A binder for the DUF2383 domain-containing protein from Aliidiomarina has to settle on a mostly helical surface where greasy and charged patches sit side by side. The target offers Trp70, Phe81, Phe84, Ile85 and Leu89 as places to bury nonpolar side chains, but Arg76, Asp88, Arg139 and His142 lie among them, and each asks for a polar or charged partner. The question at every position is which kind of neighbor the binder's side chain meets.

Target sequence: MPLNDIYALSKAGCNFYRFATHHVDDYNIRRIFQQRFEIHQQLQDVVTQYGSHSHPDSNKEDRIQACSDWFETAQRSIQAFDNFIFLDLLEAQERLTLDILKRDVKKAGDEQLSHCLAQLAAYLQISRDQLAALKEQYRVQHQLSPSAS

The starting binder is a minibinder of 89 residues. Its helix 1 lies along Trp70, Thr73, Phe81 and Leu89 of the target, while its helix 4, with the loop just before it, faces Asp88, Arg139 and His142.

Starting binder sequence: DDDDDDAEMREELERALLVLRMLFAYAGSDLRRRLERAERAFEAGGPDSEDNRRIARMILEIWREFQRRNGDEPVDGAREVMEELRARA

Backbone model:
Amino acid sequence: MPLNDIYALSKAGCNFYRFATHHVDDYNIRRIFQQRFEIHQQLQDVVTQYGSHSHPDSNKEDRIQACSDWFETAQRSIQAFDNFIFLDLLEAQERLTLDILKRDVKKAGDEQLSHCLAQLAAYLQISRDQLAALKEQYRVQHQLSPSAS
Amino acid sequence: DDDDDDAEMREELERALLVLRMLFAYAGSDLRRRLERAERAFEAGGPDSEDNRRIARMILEIWREFQRRNGDEPVDGAREVMEELRARA
Repeated sequence: MPLNDIYALSKAGCNFYRFATHHVDDYNIRRIFQQRFEIHQQLQDVVTQYGSHSHPDSNKEDRIQACSDWFETAQRSIQAFDNFIFLDLLEAQERLTLDILKRDVKKAGDEQLSHCLAQLAAYLQISRDQLAALKEQYRVQHQLSPSAS
Repeated sequence: DDDDDDAEMREELERALLVLRMLFAYAGSDLRRRLERAERAFEAGGPDSEDNRRIARMILEIWREFQRRNGDEPVDGAREVMEELRARA
């Protein structure tokens, strides 16, 4: 059911962006991470409000483990990569997340739910565009300071 | 020099594993299981260059399959990490 997927993704997003806001040095990255935390929190609120009819999903444990792995990996990746590589990886993952959300919006049976989810997907797209712009600013720093060379 | 190369290889293996795990957090279970096997091999291995080259091949095969499924996706940072791994292996 699409609500279970959205709940798992938004919970992982909340956990990651709450942590990440306190663990990046750049003010502009922190502002975007706080905005994304708030969007994921709103996704959780919406799904919780509407999510009482989902059947138990045999893959639910896999999705929960994937969400936990995402959170742990992203936290380690902040420490392992410069901002360009980290934002590139985050942008790629968040594109996949957004694609899943957009598909689930089309499958939502309730018109009000679908509208709320579409609005939040639009906020995530705008925020992702902001991340992409910041990533390009860091591309120059990455090229000037190649790692391990 | 050989010790430095082995240490650099281990660091690049670790970075490549992090890349795959970051990209595969929501991926299908088959790629995730293959990644888990590579991670276990990395954790069990030491600085042995033959084991590290084997682990690099496991990682690069998983990456090739990811690229095949995702085609034209722009993952410049991931590609850069995998190219560095390939050059060292």

Both the structures and the effect of each replacement are computed, the effects being read from how favorably a structure prediction model rates the interface; nothing here was measured. Each round alters the working design, meaning the best one so far.

The first round tries R88F, near the end of the binder's helix 4. Arg88 has no steady contact with the target. The replacement leaves predicted binding about unchanged, so the working design stays as it is. Phe88 finds no steady partner either, which probably explains why so large a change in chemistry matters so little.

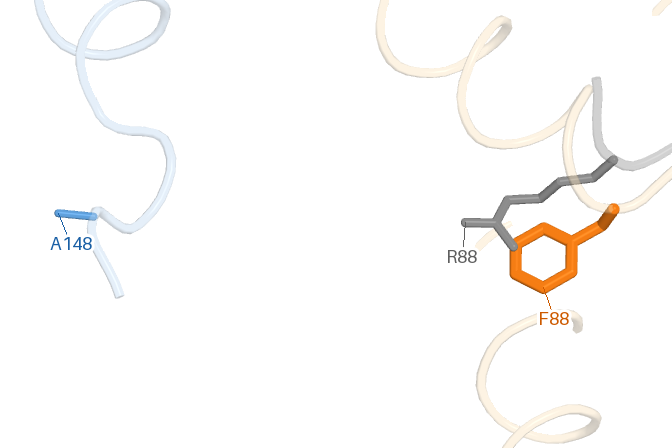
R88F, with the old side chain in gray, the new one in orange and the target's Ala148 in blue. Dashes in these pictures mark polar contacts in a single prediction; the text follows the consensus of the predictions, so the two can differ.

The next round pairs M22L, in helix 1, with V75T, in the loop before helix 4. Met22 packs against the target's Thr73, Ala74 and Leu89, and Val75 against its Ala92. Together the two replacements are predicted to strengthen binding, and both are carried forward. Leu22 now packs on Trp70, Thr73 and Ala74, and its backbone hydrogen-bonds to Trp70. Thr75 hydrogen-bonds to Asp88, something valine's side chain cannot do. That new bond is a plausible source of the gain, but the round cannot divide the credit between the two.

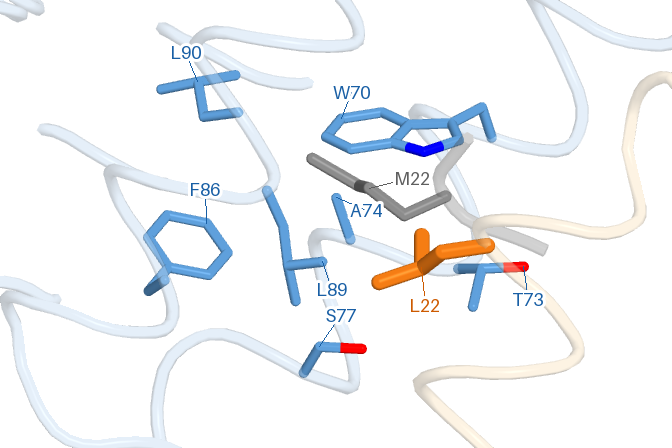
M22L beside the target's Trp70, Thr73, Ala74, Ser77, Phe86, Leu89 and Leu90.

Position 22 comes up again with L22Y, which exchanges the new leucine, with its contacts to Trp70, Thr73 and Ala74, for a bulkier aromatic. This replacement is predicted to weaken binding, and Leu22 stays. Tyr22 still packs on Trp70 and Ala74 and adds Leu89, but the backbone hydrogen bond to Trp70 is gone, as are two contacts made by the binder's Arg15 and Ala25. Perhaps tyrosine is simply too large here and disturbs its neighbors.

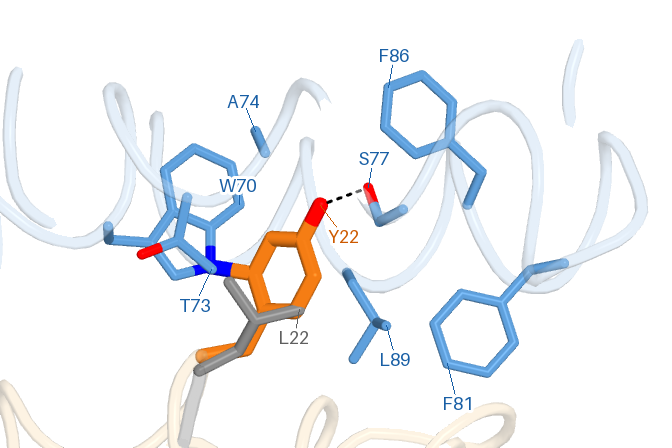
L22Y beside the target's Trp70, Thr73, Ala74, Ser77, Phe81, Phe86 and Leu89.

R21Q, one residue earlier in helix 1, removes a positive charge. Arg21 packs against the target's Thr73. The replacement is predicted to weaken binding and is not kept. Gln21 still packs on Thr73, so the contacts do not account for the drop; the lost charge or the shorter side chain may matter.

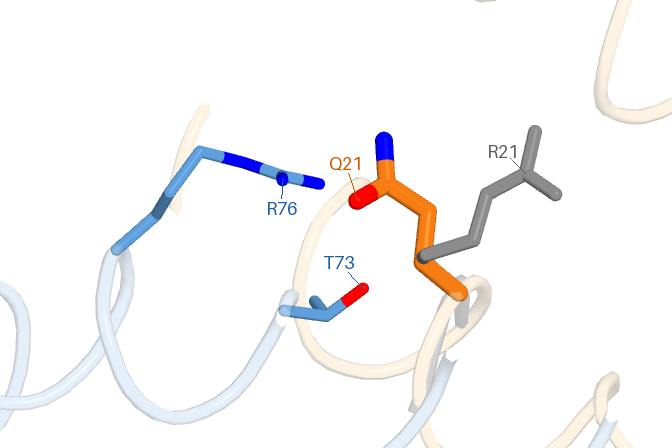
R21Q beside the target's Thr73 and Arg76.

In L18W, the side chain at stake also belongs to helix 1. Leu18 packs on the target's Phe81 alone. With tryptophan in its place, the design is predicted to bind more strongly, and Trp18 joins the working design. It reaches Thr73, Arg76 and Ser77 as well as Phe81. The likely reason is size: a broad aromatic side chain covers more of this surface than leucine can.

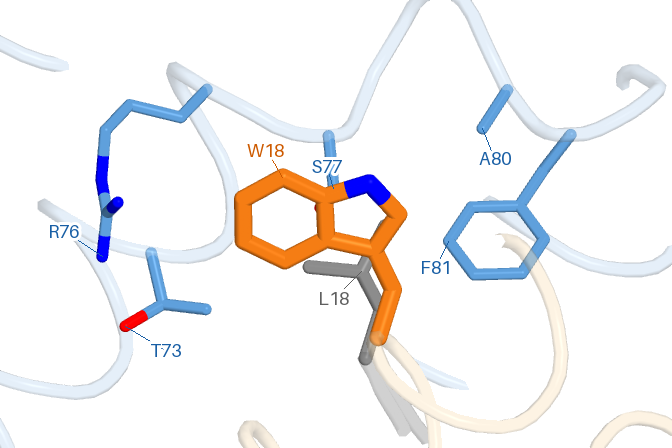
L18W beside the target's Thr73, Arg76, Ser77, Ala80 and Phe81.

Two helix 1 positions change together in the following round, L22M and A25R. Leu22 now packs on Trp70, Thr73, Ala74 and Phe81, while Ala25 rests against Ala66 and Trp70. The pair is predicted to weaken binding, so neither is adopted. Met22 gives up Phe81 for Leu89, and Arg25 keeps both of its contacts and adds a hydrogen bond to Gln93. An extra bond evidently does not rescue the pair, and which replacement does the harm remains open.

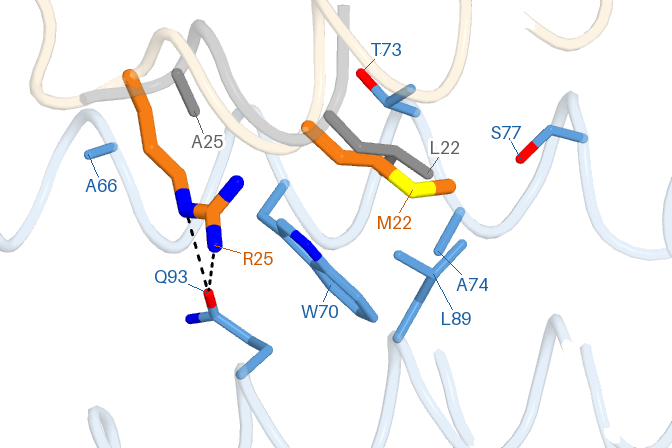
L22M and A25R beside the target's Ala66, Trp70, Thr73, Ala74, Ser77, Leu89 and Gln93.

Attention moves to helix 4 with E80I and E84R. Glu80 hydrogen-bonds to the target's His142, and Glu84 has no steady contact. Together they are predicted to strengthen binding, and both enter the working design. Ile80 packs on Phe84 and His142. Arg84 hydrogen-bonds to His142, and its side chain also bonds to the backbone of Pro146. In helix 1, the side chain of Arg15 gains a hydrogen bond to the backbone of Ala80. A nonpolar residue beside Phe84 makes chemical sense, as does a longer polar one at 84, but their shares cannot be separated.

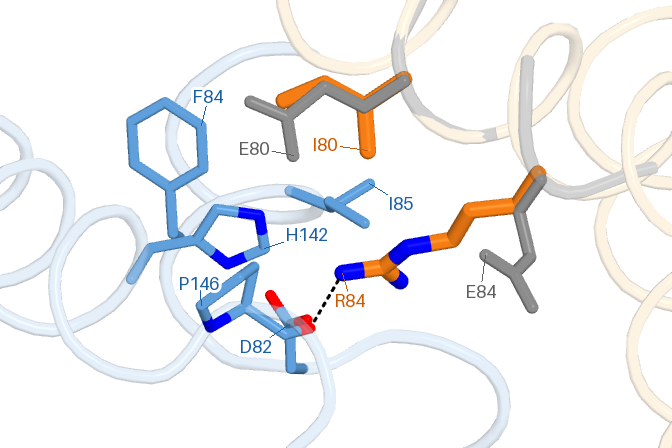
E80I and E84R beside the target's Asp82, Phe84, Ile85, His142 and Pro146.

R15L and T75E come next. Arg15 packs on the target's Ala80 and bonds to its backbone; Thr75 hydrogen-bonds to Asp88. This combination is predicted to weaken binding by a wide margin, and the working design keeps both residues. Leu15 packs on Phe81 but cannot make the hydrogen bond, and Glu75 sets a negative charge close to Asp88, which should repel it. Either change could be costly.

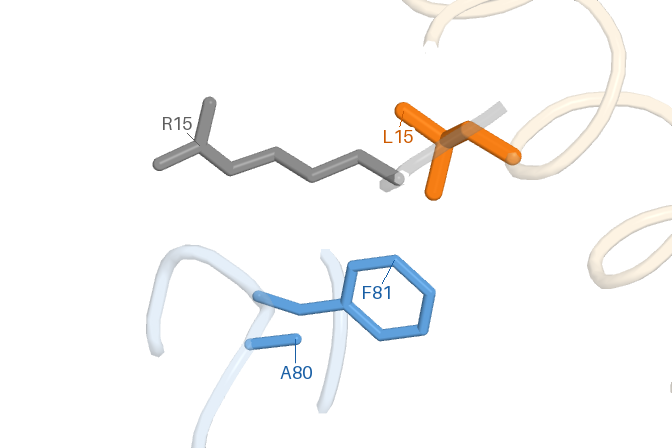
R15L beside the target's Ala80 and Phe81.

L22A shortens the side chain that packs on Trp70, Thr73, Ala74 and Phe81, while R84E reverses the charge of the residue that bonds to His142 and Pro146. Predicted binding drops sharply, and both replacements are set aside. Ala22 touches only Trp70, Glu84 has no steady partner, and the whole binder shifts on the target. Lost nonpolar contact at 22 is a reasonable suspect, though the shift blurs any assignment.

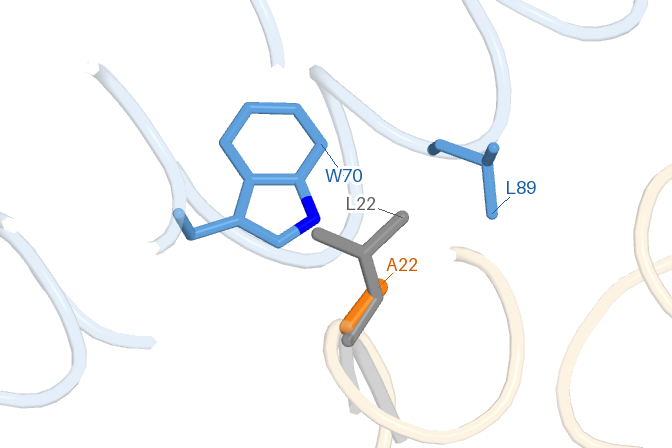
L22A beside the target's Trp70 and Leu89, with the old binder laid onto the new pose.

In the round of R21E and L22Y, Arg21 starts out packed on Thr73, and Leu22 on Trp70, Thr73, Ala74 and Phe81. The pair is predicted to weaken binding severely and is rejected. The model cannot place this binder with any confidence, so there are no new contacts to interpret. L22Y alone was already unfavorable, and reversing the charge at 21 may add to the damage.

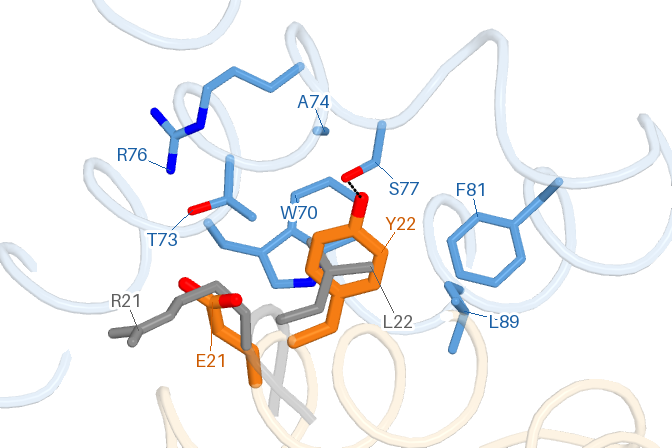
R21E and L22Y beside the target's Trp70, Thr73, Ala74, Arg76, Ser77, Phe81 and Leu89.

R15Q and D76G alter one residue in each contacting helix. Arg15 bonds to the backbone of Ala80. Asp76, at the start of helix 4, forms a salt bridge with the target's Arg139 and a backbone hydrogen bond to Asp88, although its own negative charge lies close to that aspartate. The two replacements are predicted to weaken binding, and the originals remain. Gln15 keeps the bond to Ala80, and Gly76 keeps the backbone bond but has no side chain to pair with Arg139. The missing salt bridge is the clearest loss.

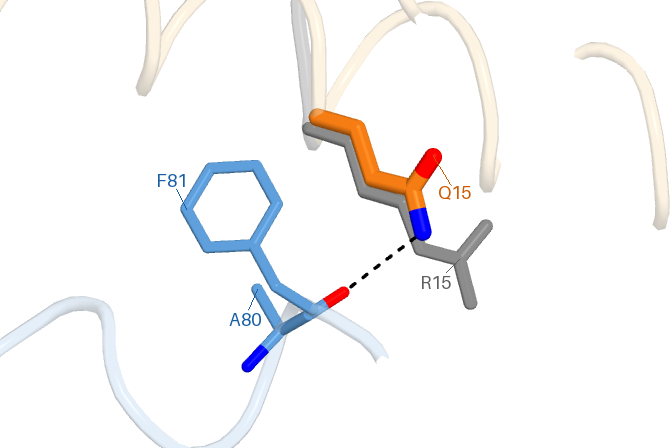
R15Q beside the target's Ala80 and Phe81.

A25T tests a small helix 1 residue that packs on the target's Ala66. It leaves predicted binding about level, and alanine is retained. Thr25 packs on Asp69 and Trp70 instead, so one modest set of contacts seems to substitute for another.

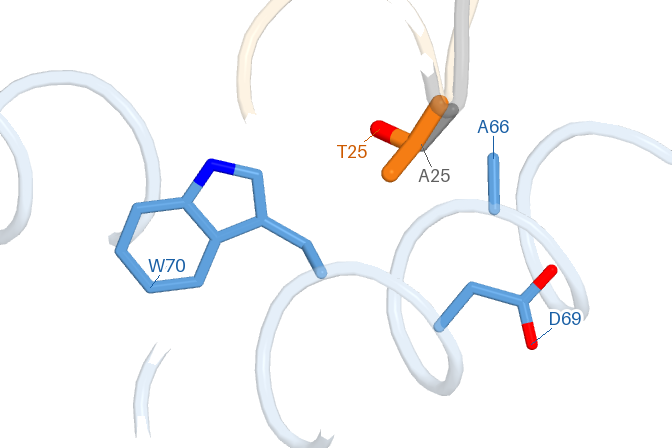
A25T beside the target's Ala66, Asp69 and Trp70.

With W18N and I80N, asparagine replaces two nonpolar residues: Trp18, which packs on Thr73, Arg76, Ser77 and Phe81, and Ile80, which packs on Phe84 and His142. The result is a predicted loss of binding, and a large one; neither is carried forward. Asn18 keeps only Ser77 and Phe81, Asn80 just grazes Ile85, and Arg84 loses its bond to His142. Small polar side chains probably fill these nonpolar spots poorly.

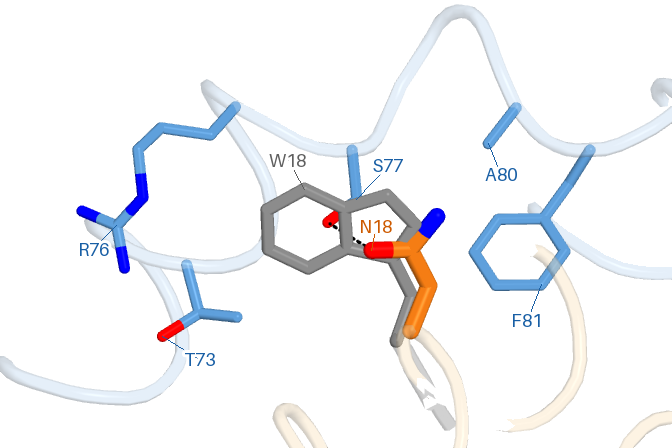
W18N beside the target's Thr73, Arg76, Ser77, Ala80 and Phe81.

D1G changes the first residue of the binder, in a loop with no steady contact to the target. Predicted binding hardly moves, and Asp1 stays. Gly1 touches nothing either, as its position would suggest. Ile80 no longer packs on His142 in this model, yet the rating holds.

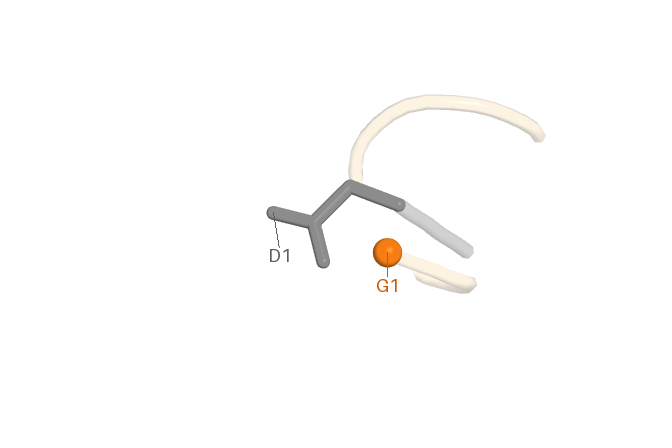
D1G, with no target residue close enough to be drawn.

Alanine is then placed at two positions, R21A in helix 1 and V81A in helix 4. Arg21 packs on Thr73 and Val81 on Ile85. Together they are predicted to weaken binding greatly, and both are dropped. Ala21 has only a marginal contact with Thr73, and Ala81 has no steady one. Cutting back both side chains plausibly leaves too little contact, but the round does not rank them.

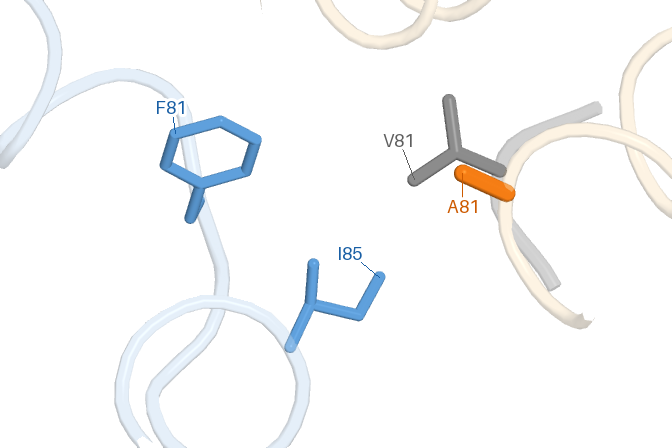
V81A beside the target's Phe81 and Ile85.

R21G and Y26M fall in helix 1. Arg21 packs on Thr73, while Tyr26 packs on Ala66 and hydrogen-bonds to Gln93. The pair is predicted to weaken binding heavily, and the working design is unchanged. Gly21 touches nothing steadily; Met26 packs on Arg63 and Ala66 but cannot replace tyrosine's hydrogen bond. Both losses may contribute.

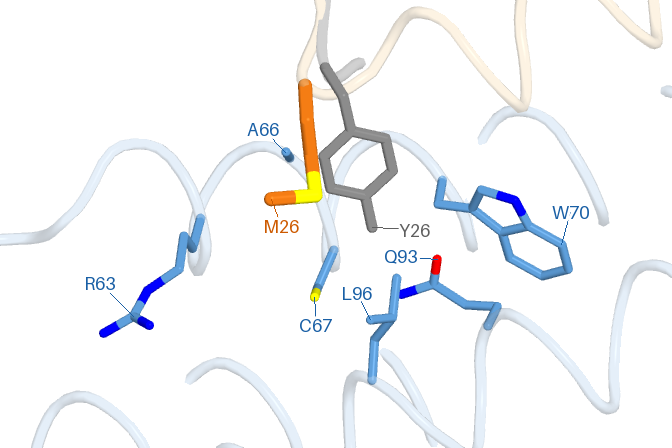
Y26M beside the target's Arg63, Ala66, Cys67, Trp70, Gln93 and Leu96.

Last comes W18F, trading one aromatic for another where Trp18 packs on Thr73, Arg76, Ser77 and Phe81. It is predicted to weaken binding, and tryptophan stays. Phe18 retains Arg76, Ser77 and Phe81 and gains Ala80, but loses Thr73. Being aromatic is apparently not enough; tryptophan's greater size seems to count.

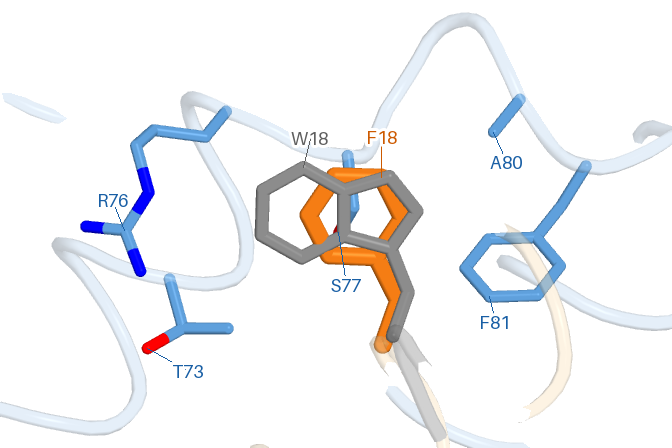
W18F beside the target's Thr73, Arg76, Ser77, Ala80 and Phe81.

The best design is therefore the start plus M22L, V75T, L18W, E80I and E84R, and its predicted binding is far stronger than the start's.

Final binder sequence: DDDDDDAEMREELERALWVLRLLFAYAGSDLRRRLERAERAFEAGGPDSEDNRRIARMILEIWREFQRRNGDEPTDGARIVMERLRARA

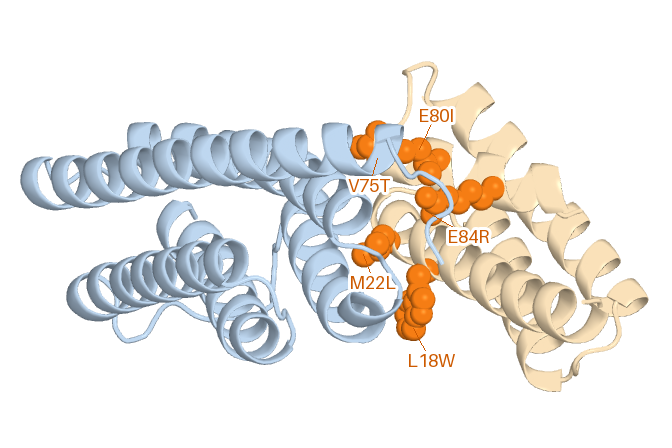
The whole final complex, with the target in pale blue, the binder in pale orange and the side chains that differ from the start as orange spheres.

For this target, the predictions favor a helix 1 that presents a large aromatic at 18, where tryptophan outranks both leucine and phenylalanine against Phe81 and its neighbors. Position 22 wants a mid-sized nonpolar side chain: leucine does best, tyrosine is worse on its own, and alanine and methionine fared badly only in company. Arginine is favored at 21, since even glutamine costs something, though its contacts do not say why. Position 25 tolerates alanine or threonine. Arg15 and Tyr26 look worth keeping for their hydrogen bonds, but they were only ever changed alongside other residues.

Around helix 4, the charges of the target set the terms. Near Asp88, a neutral hydrogen-bonding residue such as Thr75 suits better than an added acid, while Asp76 appears useful for pairing with Arg139. A nonpolar residue at 80, beside Phe84, and an arginine at 84, near His142 and Pro146, belong to the favored set, though neither was tested alone. What to avoid is small or polar side chains in the nonpolar contacts, and new negative charge facing Asp88. Positions 1 and 88, which touch nothing, offer little to gain.